The target is a chromo domain-containing protein from Astrocoeniina, possibly a single domain of it.

Target sequence: MSDLVGFEVPKMDWTPGPDLLTRFKRFRQKCELLLDGPLKARDGTQKCKYVLLWSGDYGIDLFNTWSLTEDQQKDLKEYWKRFEDHVKPQANHILNRYYLRGLKQNNRP

Starting nanobody, numbered sequentially along the chain: EVQLVESGGGLVQAGDSLRLSCTASGRTSNRYAVAWFRQAPGKEREFVSVIILILDLTDYADSVRGRFSISADSAKNTVYLQMNSLKPEDTAVYYCAVIKDPRGFLSRRPRAYDHWGQGTQVTVSS

Co-folded model of the target and the binder:
């Protein structure tokens, strides 16, 4: 029997907040249990579609903005990277850009 | 409210092909899952195939995998079940059914489905 009866369904909670990244990591772990267990025989395209299903409407809408190539659409690592980048704190990106601009201005031989 | 009408059933011989249609009217959405179930006399209703429309994510019962194919035509609000290499054990009433929020898996349990069609008879003679 290939049905998934008895397994807890992963569901991503996209609510903004300080624990968003933690909720994403837990969502990913739950997905991987199913993908490496009862769904291990599914191909990459199907596994990616299961993750999109479990991510809900918000995750599907994000996917539709990514313009992935055919090869990327079969690669679950691409989905995890894109989702994780979306949930990371914006302050780190702003700080890193500011720091890099400062290094450029101060370096004279 | 969504309403479902199956069509395309009939009497065929073993080895033949048949295509069933499930046409939806009323409130429809590409976020629905549409499934085919079948019920043979004296047996419980069993899962055949499912499609989640927005993802084109499909699955099949092992007994039909490789022989049956599910697809959708969104312009016609219609889901098809192409049944090839039919066997006498495929004889059943075929039902289409809808789950409006399929996040909870490609469910194979009839109780998970919100709306059902009236069914169409498929009979495969040897």
């Amino acid at each position: 029997m290939s049905d998934l009866v008895g397994f807890e369904v992963p569901k991503m909670d996209w609510t903004p907040g300080p624990d968003l990244l933690t909720r994403f990591k837990r969502f990913r772990q739950k997905c991987e249990l199913l993908l490496d267990g009862p769904l291990k025989a599914r191909d990459g395209t199907q596994k990616c579609k299961y993750v999109l299903l479990w991510s809900g409407d918000y995750g599907i809408d994000l996917f539709n903005t990514w313009s992935l190539t055919e090869d990327q659409q079969k690669d679950l690592k691409e989905y995890w990277k894109r989702f994780e980048d979306h949930v990371k704190p914006q302050a780190n990106h702003i700080l890193n850009r500011y720091y890099l601009r400062g290094l450029k201005q101060n370096n004279r031989p | 409210e969504v309403q479902l009408v199956e069509s395309g059933g009939g009497l065929v011989q073993a080895g033949d092909s048949l295509r069933l249609s499930c046409t939806a009217s009323g409130r429809t959405s590409n976020r629905y899952a549409v499934a085919w179930f079948r019920q043979a006399p004296g047996k419980e209703r069993e899962f055949v195939s499912v499609i989640i429309l927005i993802l084109d994510l499909t699955d099949y019962a092992d007994s039909v995998r490789g022989r049956f194919s599910i697809s959708a035509d969104s312009a016609k609000n219609t889901v098809y079940l192409q049944m090839n290499s039919l066997k006498p054990e495929d004889t059943a009433v075929y039902y289409c059914a809808v789950i409006k929020d399929p996040r909870g898996f490609l469910s194979r349990r009839p109780r998970a489905y919100d709306h059902w069609g009236q069914g169409t008879q498929v009979t495969v003679s040897s």

Structures and outcomes here are all computed, so each verdict reflects a predicted interface score and not a measured affinity.

Q: With the starting nanobody as the template, what do R to H at position 31 and L to I at position 57 do?

A: The variant scores below the template. In CDR1, R31 forms salt bridges with target D57 and D61, whereas histidine keeps only a hydrogen bond to D57. In CDR2, isoleucine trades L57's contact with target Q46 for one with L53. The lost charge pairing is a plausible cost, but either mutation could be responsible.

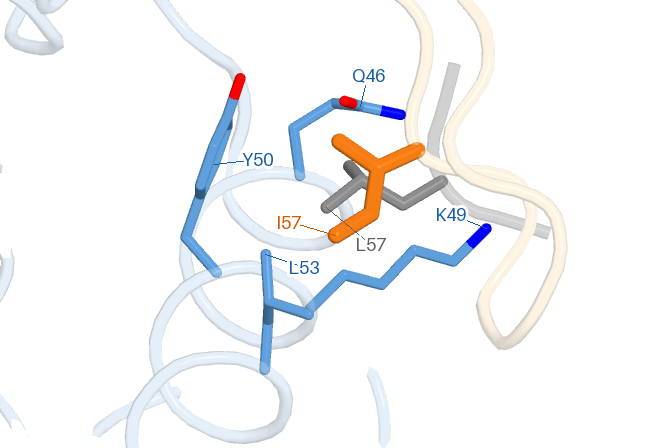
L to I at position 57 beside target Q46, K49, Y50 and L53, with the old side chain gray, the new one orange and target residues blue. Each close-up shows one of several predicted models, with close polar atoms joined by dashes; the text counts only contacts that most of the models share.

Q: How does L to F at position 57 fare alone?

A: It is predicted to bind worse. Phenylalanine still lies against target K49 and Y50 but loses Q46, and binder L55 loses its backbone hydrogen bond to K49. The larger, rigid ring may nudge the loop out of register.

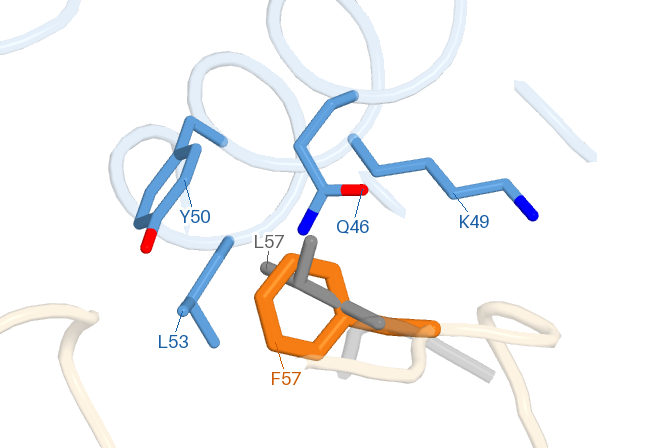
L to F at position 57, with target Q46, K49, Y50 and L53.

Q: And L to Y at position 57?

A: The modelled interface deteriorates sharply. The variant cannot be placed reliably, so there are no new contacts to inspect. Tyrosine adds a polar hydroxyl to the ring, which may fit poorly where leucine nestles against target Q46, K49 and Y50.

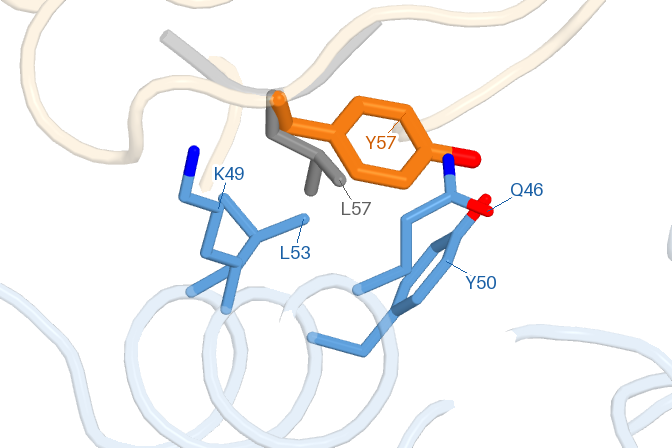
L to Y at position 57, overlaid on the template's pose near target Q46, K49, Y50 and L53.

Q: What follows from I to M at position 54 with G to W at position 104?

A: The predicted effect is strongly negative, and the binding pose becomes uncertain. In the template, I54 in CDR2 rests on target I60, while G104 in CDR3 just grazes target V9. Tryptophan may crowd that spot, though methionine could share the blame.

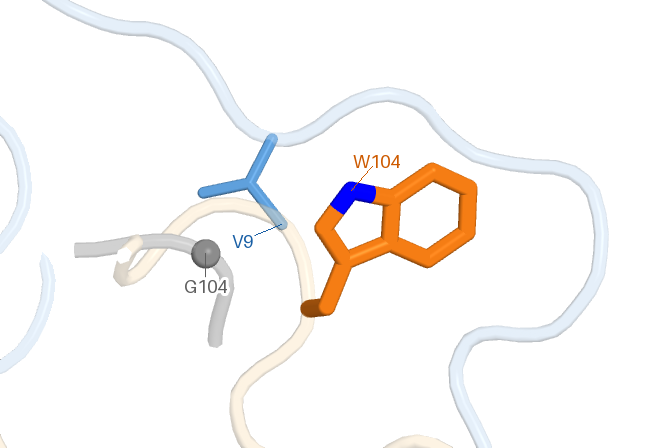
G to W at position 104, with target V9.

Q: What if the same sites take I to V at position 54 and G to D at position 104?

A: This pair scores far below the template. D104 and binder D101 both gain salt bridges with target K11, but the shorter V54 no longer reaches target I60. CDR2 also loses its contacts with target L52 and Q46. New salt bridges apparently do not make up for a loosened CDR2.

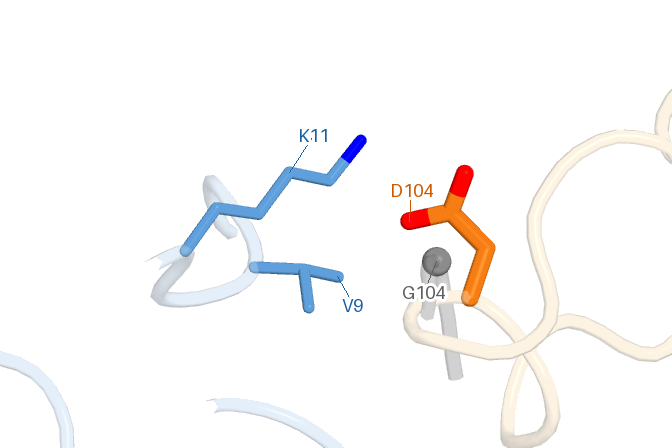
G to D at position 104, with target V9 and K11.

Q: What does D to Q at position 59 do?

A: It is predicted to be strongly deleterious, leaving no dependable pose. D59, in CDR2, forms a salt bridge with target R42, which neutral glutamine cannot do. Binder R65 and R108 also lie near R42, so the acid may be needed to offset a cluster of positive charges.

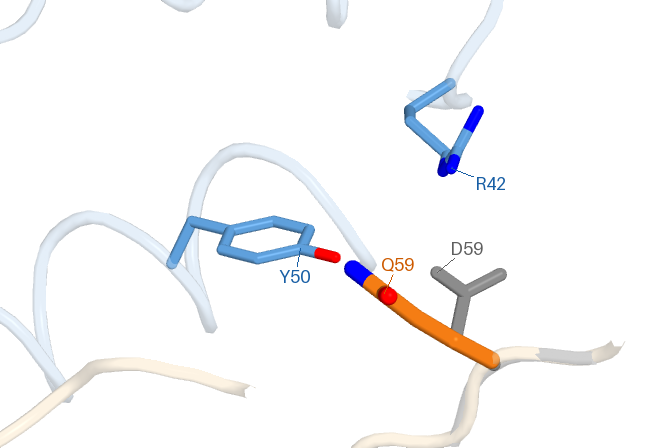
D to Q at position 59, overlaid on the template's pose near target R42 and Y50.

Q: How about L to N at position 57 together with G to R at position 104?

A: The variant is predicted to bind much worse, and its placement is unresolved. Asparagine removes leucine's hydrophobic surface from beside target K49 and Y50. Arginine adds bulk near target V9 and possibly repels K11. This trial cannot separate the two effects.

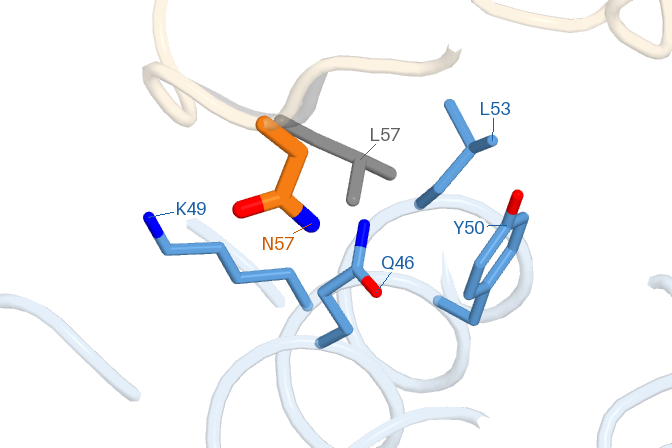
L to N at position 57, overlaid on the template's pose near target Q46, K49, Y50 and L53.

Q: What comes of I to W at position 54 and L to N at position 55?

A: The modelled interface deteriorates severely, with no trustworthy pose. In the template, I54 touches target I60, and L55 sits among target L52, L53 and I60. A much larger ring and a polar amide probably make a poor match for this aliphatic patch.

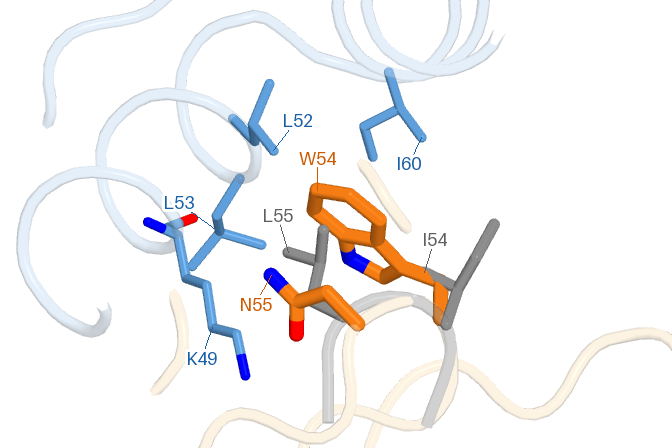
I to W at position 54 and L to N at position 55, overlaid on the template's pose near target K49, L52, L53 and I60.

Q: What happens with R to Y at position 108?

A: The predicted effect is positive, and this variant becomes the template. R108, in CDR3, sits close to the like-charged target R42, whereas tyrosine lies against the target's N-terminal M1, S2 and L4. Binder framework residue F47 also picks up M1, and target L53 exchanges binder I52 for L106. Relief of repulsion and new packing may both contribute.

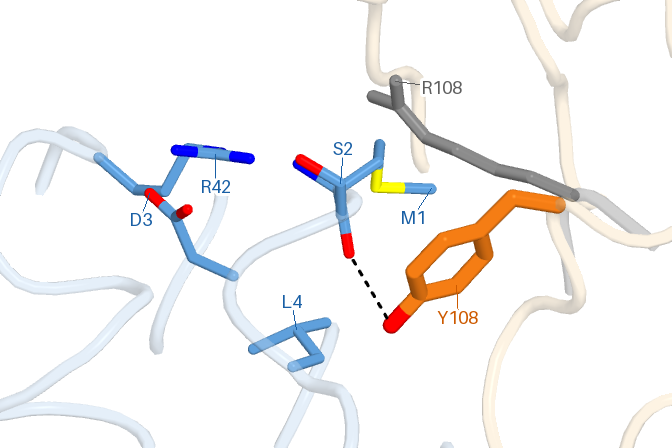
R to Y at position 108, with target M1, S2, D3, L4 and R42.

Q: What do I to V at position 52 and L to Q at position 106 bring?

A: The pair scores above the template, and both mutations are carried forward. V52, in CDR2, meets target L53, which I52 no longer reaches consistently. In CDR3, glutamine gives up L106's packing on target Y50 and L53 and only brushes V9. Binder R103 gains L53, and R31 regains its salt bridge with target D61. The loops may settle better overall, but neither mutation can be credited alone.

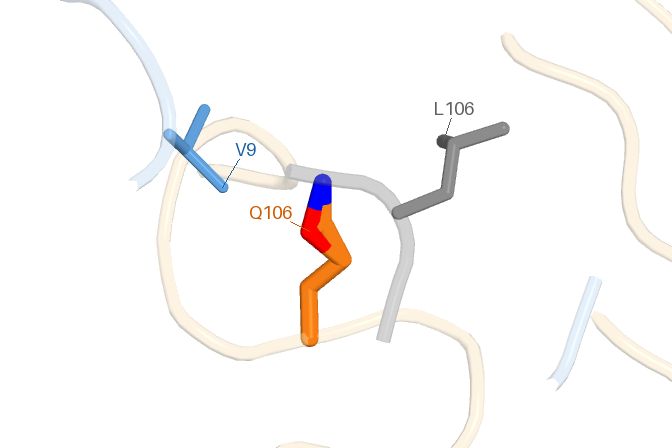
L to Q at position 106 near target V9, with the previous binder overlaid on the new pose.

Q: What is the effect of N to D at position 30 with Y to G at position 108?

A: The pair is predicted to be neutral, so the template stays. CDR1 position 30 has no lasting target contact in either form. Glycine gives up tyrosine's contacts with target M1, S2 and L4, while binder Q106 gains a hydrogen bond to the backbone of target F7. This hints that losing arginine at 108 matters more than gaining a ring.

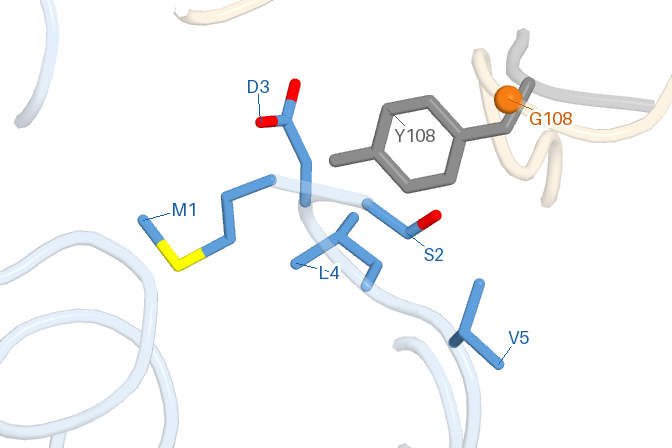
Y to G at position 108, with target residues M1 through V5.

Q: How does L to Y at position 57 fare on this template, alongside S to V at position 107?

A: It scores far below the template, with no reliable pose. S107, in CDR3, makes no consistent target contact, while L57 lies against target K49, Y50 and L53. Tyrosine is the likelier cause, since it has a similar effect alone on the starting nanobody.

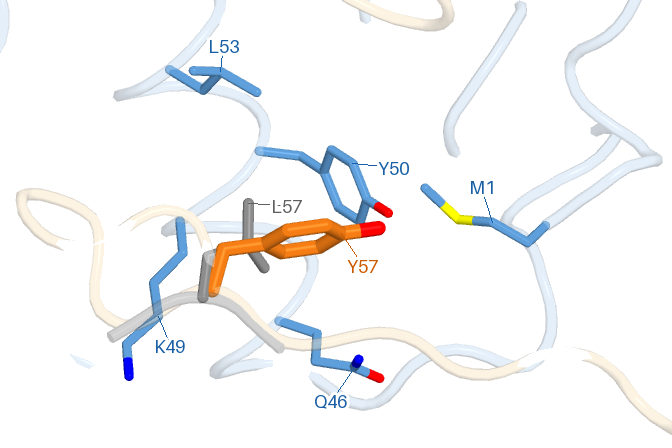
L to Y at position 57, overlaid on the template's pose near target M1, Q46, K49, Y50 and L53.

Q: What about D to N at position 56?

A: The modelled interface is essentially unchanged, and the template stays. Both versions of this CDR2 residue hydrogen-bond to target K49 through the backbone, which probably explains why the side chain's charge is dispensable.

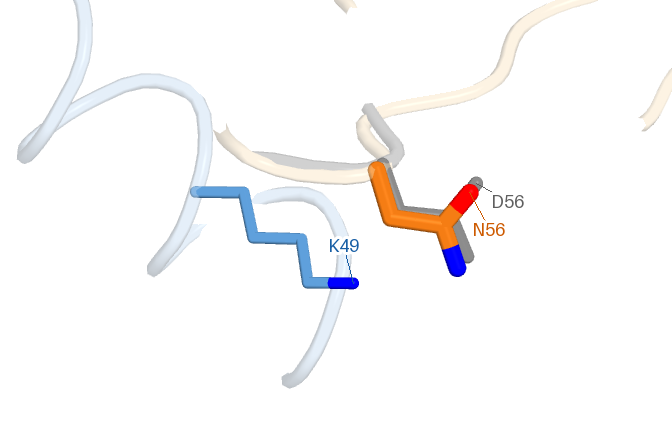
D to N at position 56, with target K49.

Q: What do R to W at position 103 and G to A at position 104 do?

A: The variant scores level with the template and is not kept. R103 lies along target K11, L53, W54 and G56, placing its charge near K11. Tryptophan removes that charge but touches only V9 and K11, and alanine makes no lasting contact. Binder R31 loses target D61, and V52 loses L53. Reduced repulsion may balance these losses.

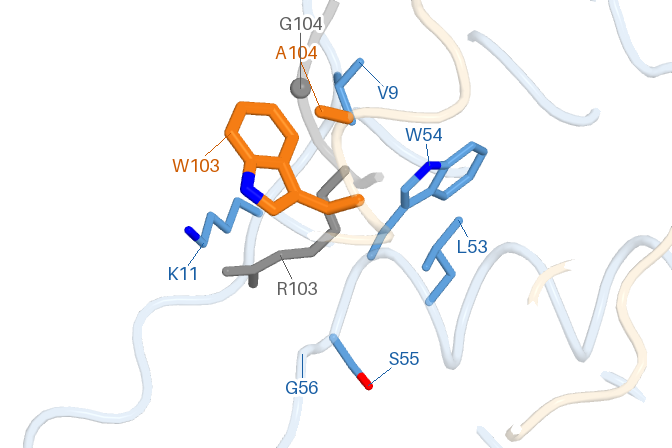
R to W at position 103 and G to A at position 104, with target V9, K11 and L53 through G56.

Q: And R to I at position 103 with Y to I at position 108?

A: The predicted effect is negligible, so the template is retained. I103 touches only target V9, while I108 keeps target M1 and S2 but loses L4. Binder F105 gains M1, and R31 packs less against target D57. Both mutated sites seem tolerant of different side chains.

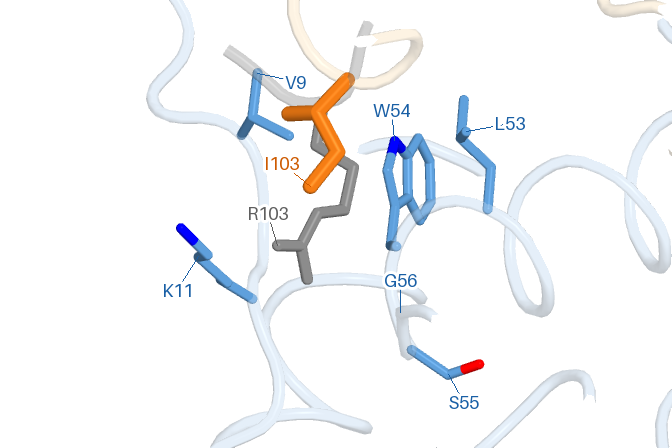
R to I at position 103, with target V9, K11 and L53 through G56.

Q: What does D to Q at position 59 do on the current template?

A: Again it is predicted to bind far worse, and the pose is uncertain. Here D59 both pairs with target R42 and hydrogen-bonds to target Y50. With R108 already gone, the result suggests that the aspartate is an anchor in its own right.

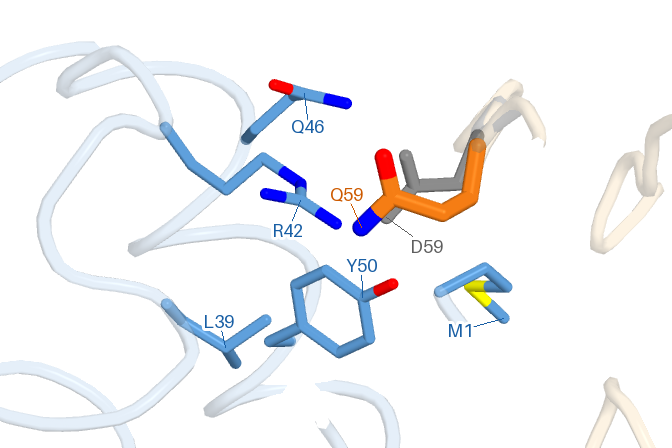
D to Q at position 59, overlaid on the template's pose near target M1, L39, R42, Q46 and Y50.

Q: What results from Y to Q at position 108 with Y to F at position 113?

A: The modelled interface improves, and both mutations are kept. Q108 trades tyrosine's contacts with target S2 and L4 for V5, stays against M1 and hydrogen-bonds to its backbone. Binder framework residue D62 gains hydrogen bonds to the M1 backbone and S2, and F105 gains M1. Position 113, in CDR3, stays clear of the target, so Q108 is the likelier contributor, although it is not tested alone.

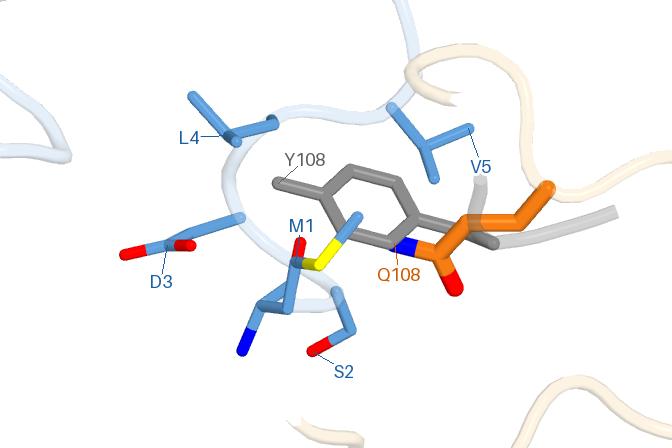
Y to Q at position 108, with target residues M1 through V5.

This last variant is the best design, scoring far above the start with a confidently modelled interface. It carries I to V at position 52, L to Q at position 106, R to Q at position 108 and Y to F at position 113.

Final sequence: EVQLVESGGGLVQAGDSLRLSCTASGRTSNRYAVAWFRQAPGKEREFVSVIVLILDLTDYADSVRGRFSISADSAKNTVYLQMNSLKPEDTAVYYCAVIKDPRGFQSQRPRAFDHWGQGTQVTVSS

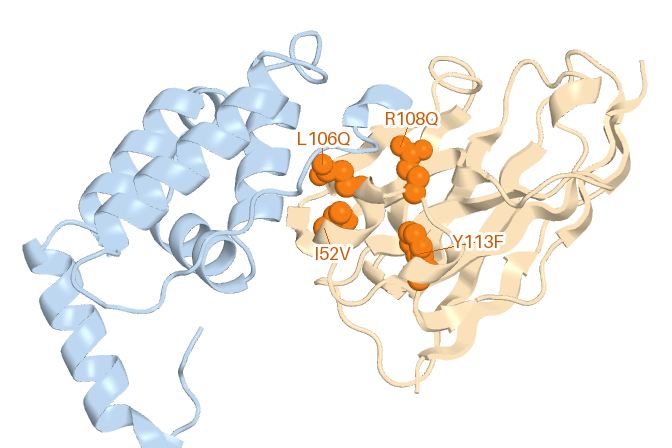
The final complex, with the target pale blue, the binder pale orange and side chains that differ from the start as orange spheres.

For this target, the predictions favor an aliphatic CDR2 with an acidic anchor. Binder I54 and L55 cover target L52, L53 and I60, and leucine at 57 fits against K49, Y50 and L53 better than the aromatic rings tried. D59 pairs with target R42, and even glutamine cannot replace it. R31, facing target D57 and D61, also seems worth keeping.

In CDR3, the predictions favor an uncharged residue at 108, with glutamine engaging the target's N-terminus in the best design. That contact deserves caution, since a longer protein may have no free end there. Positions 56 and 103 appear tolerant. Avoid arginine at 108 near target R42, aromatic or polar residues at 57 and, more tentatively, anything larger than alanine at 104.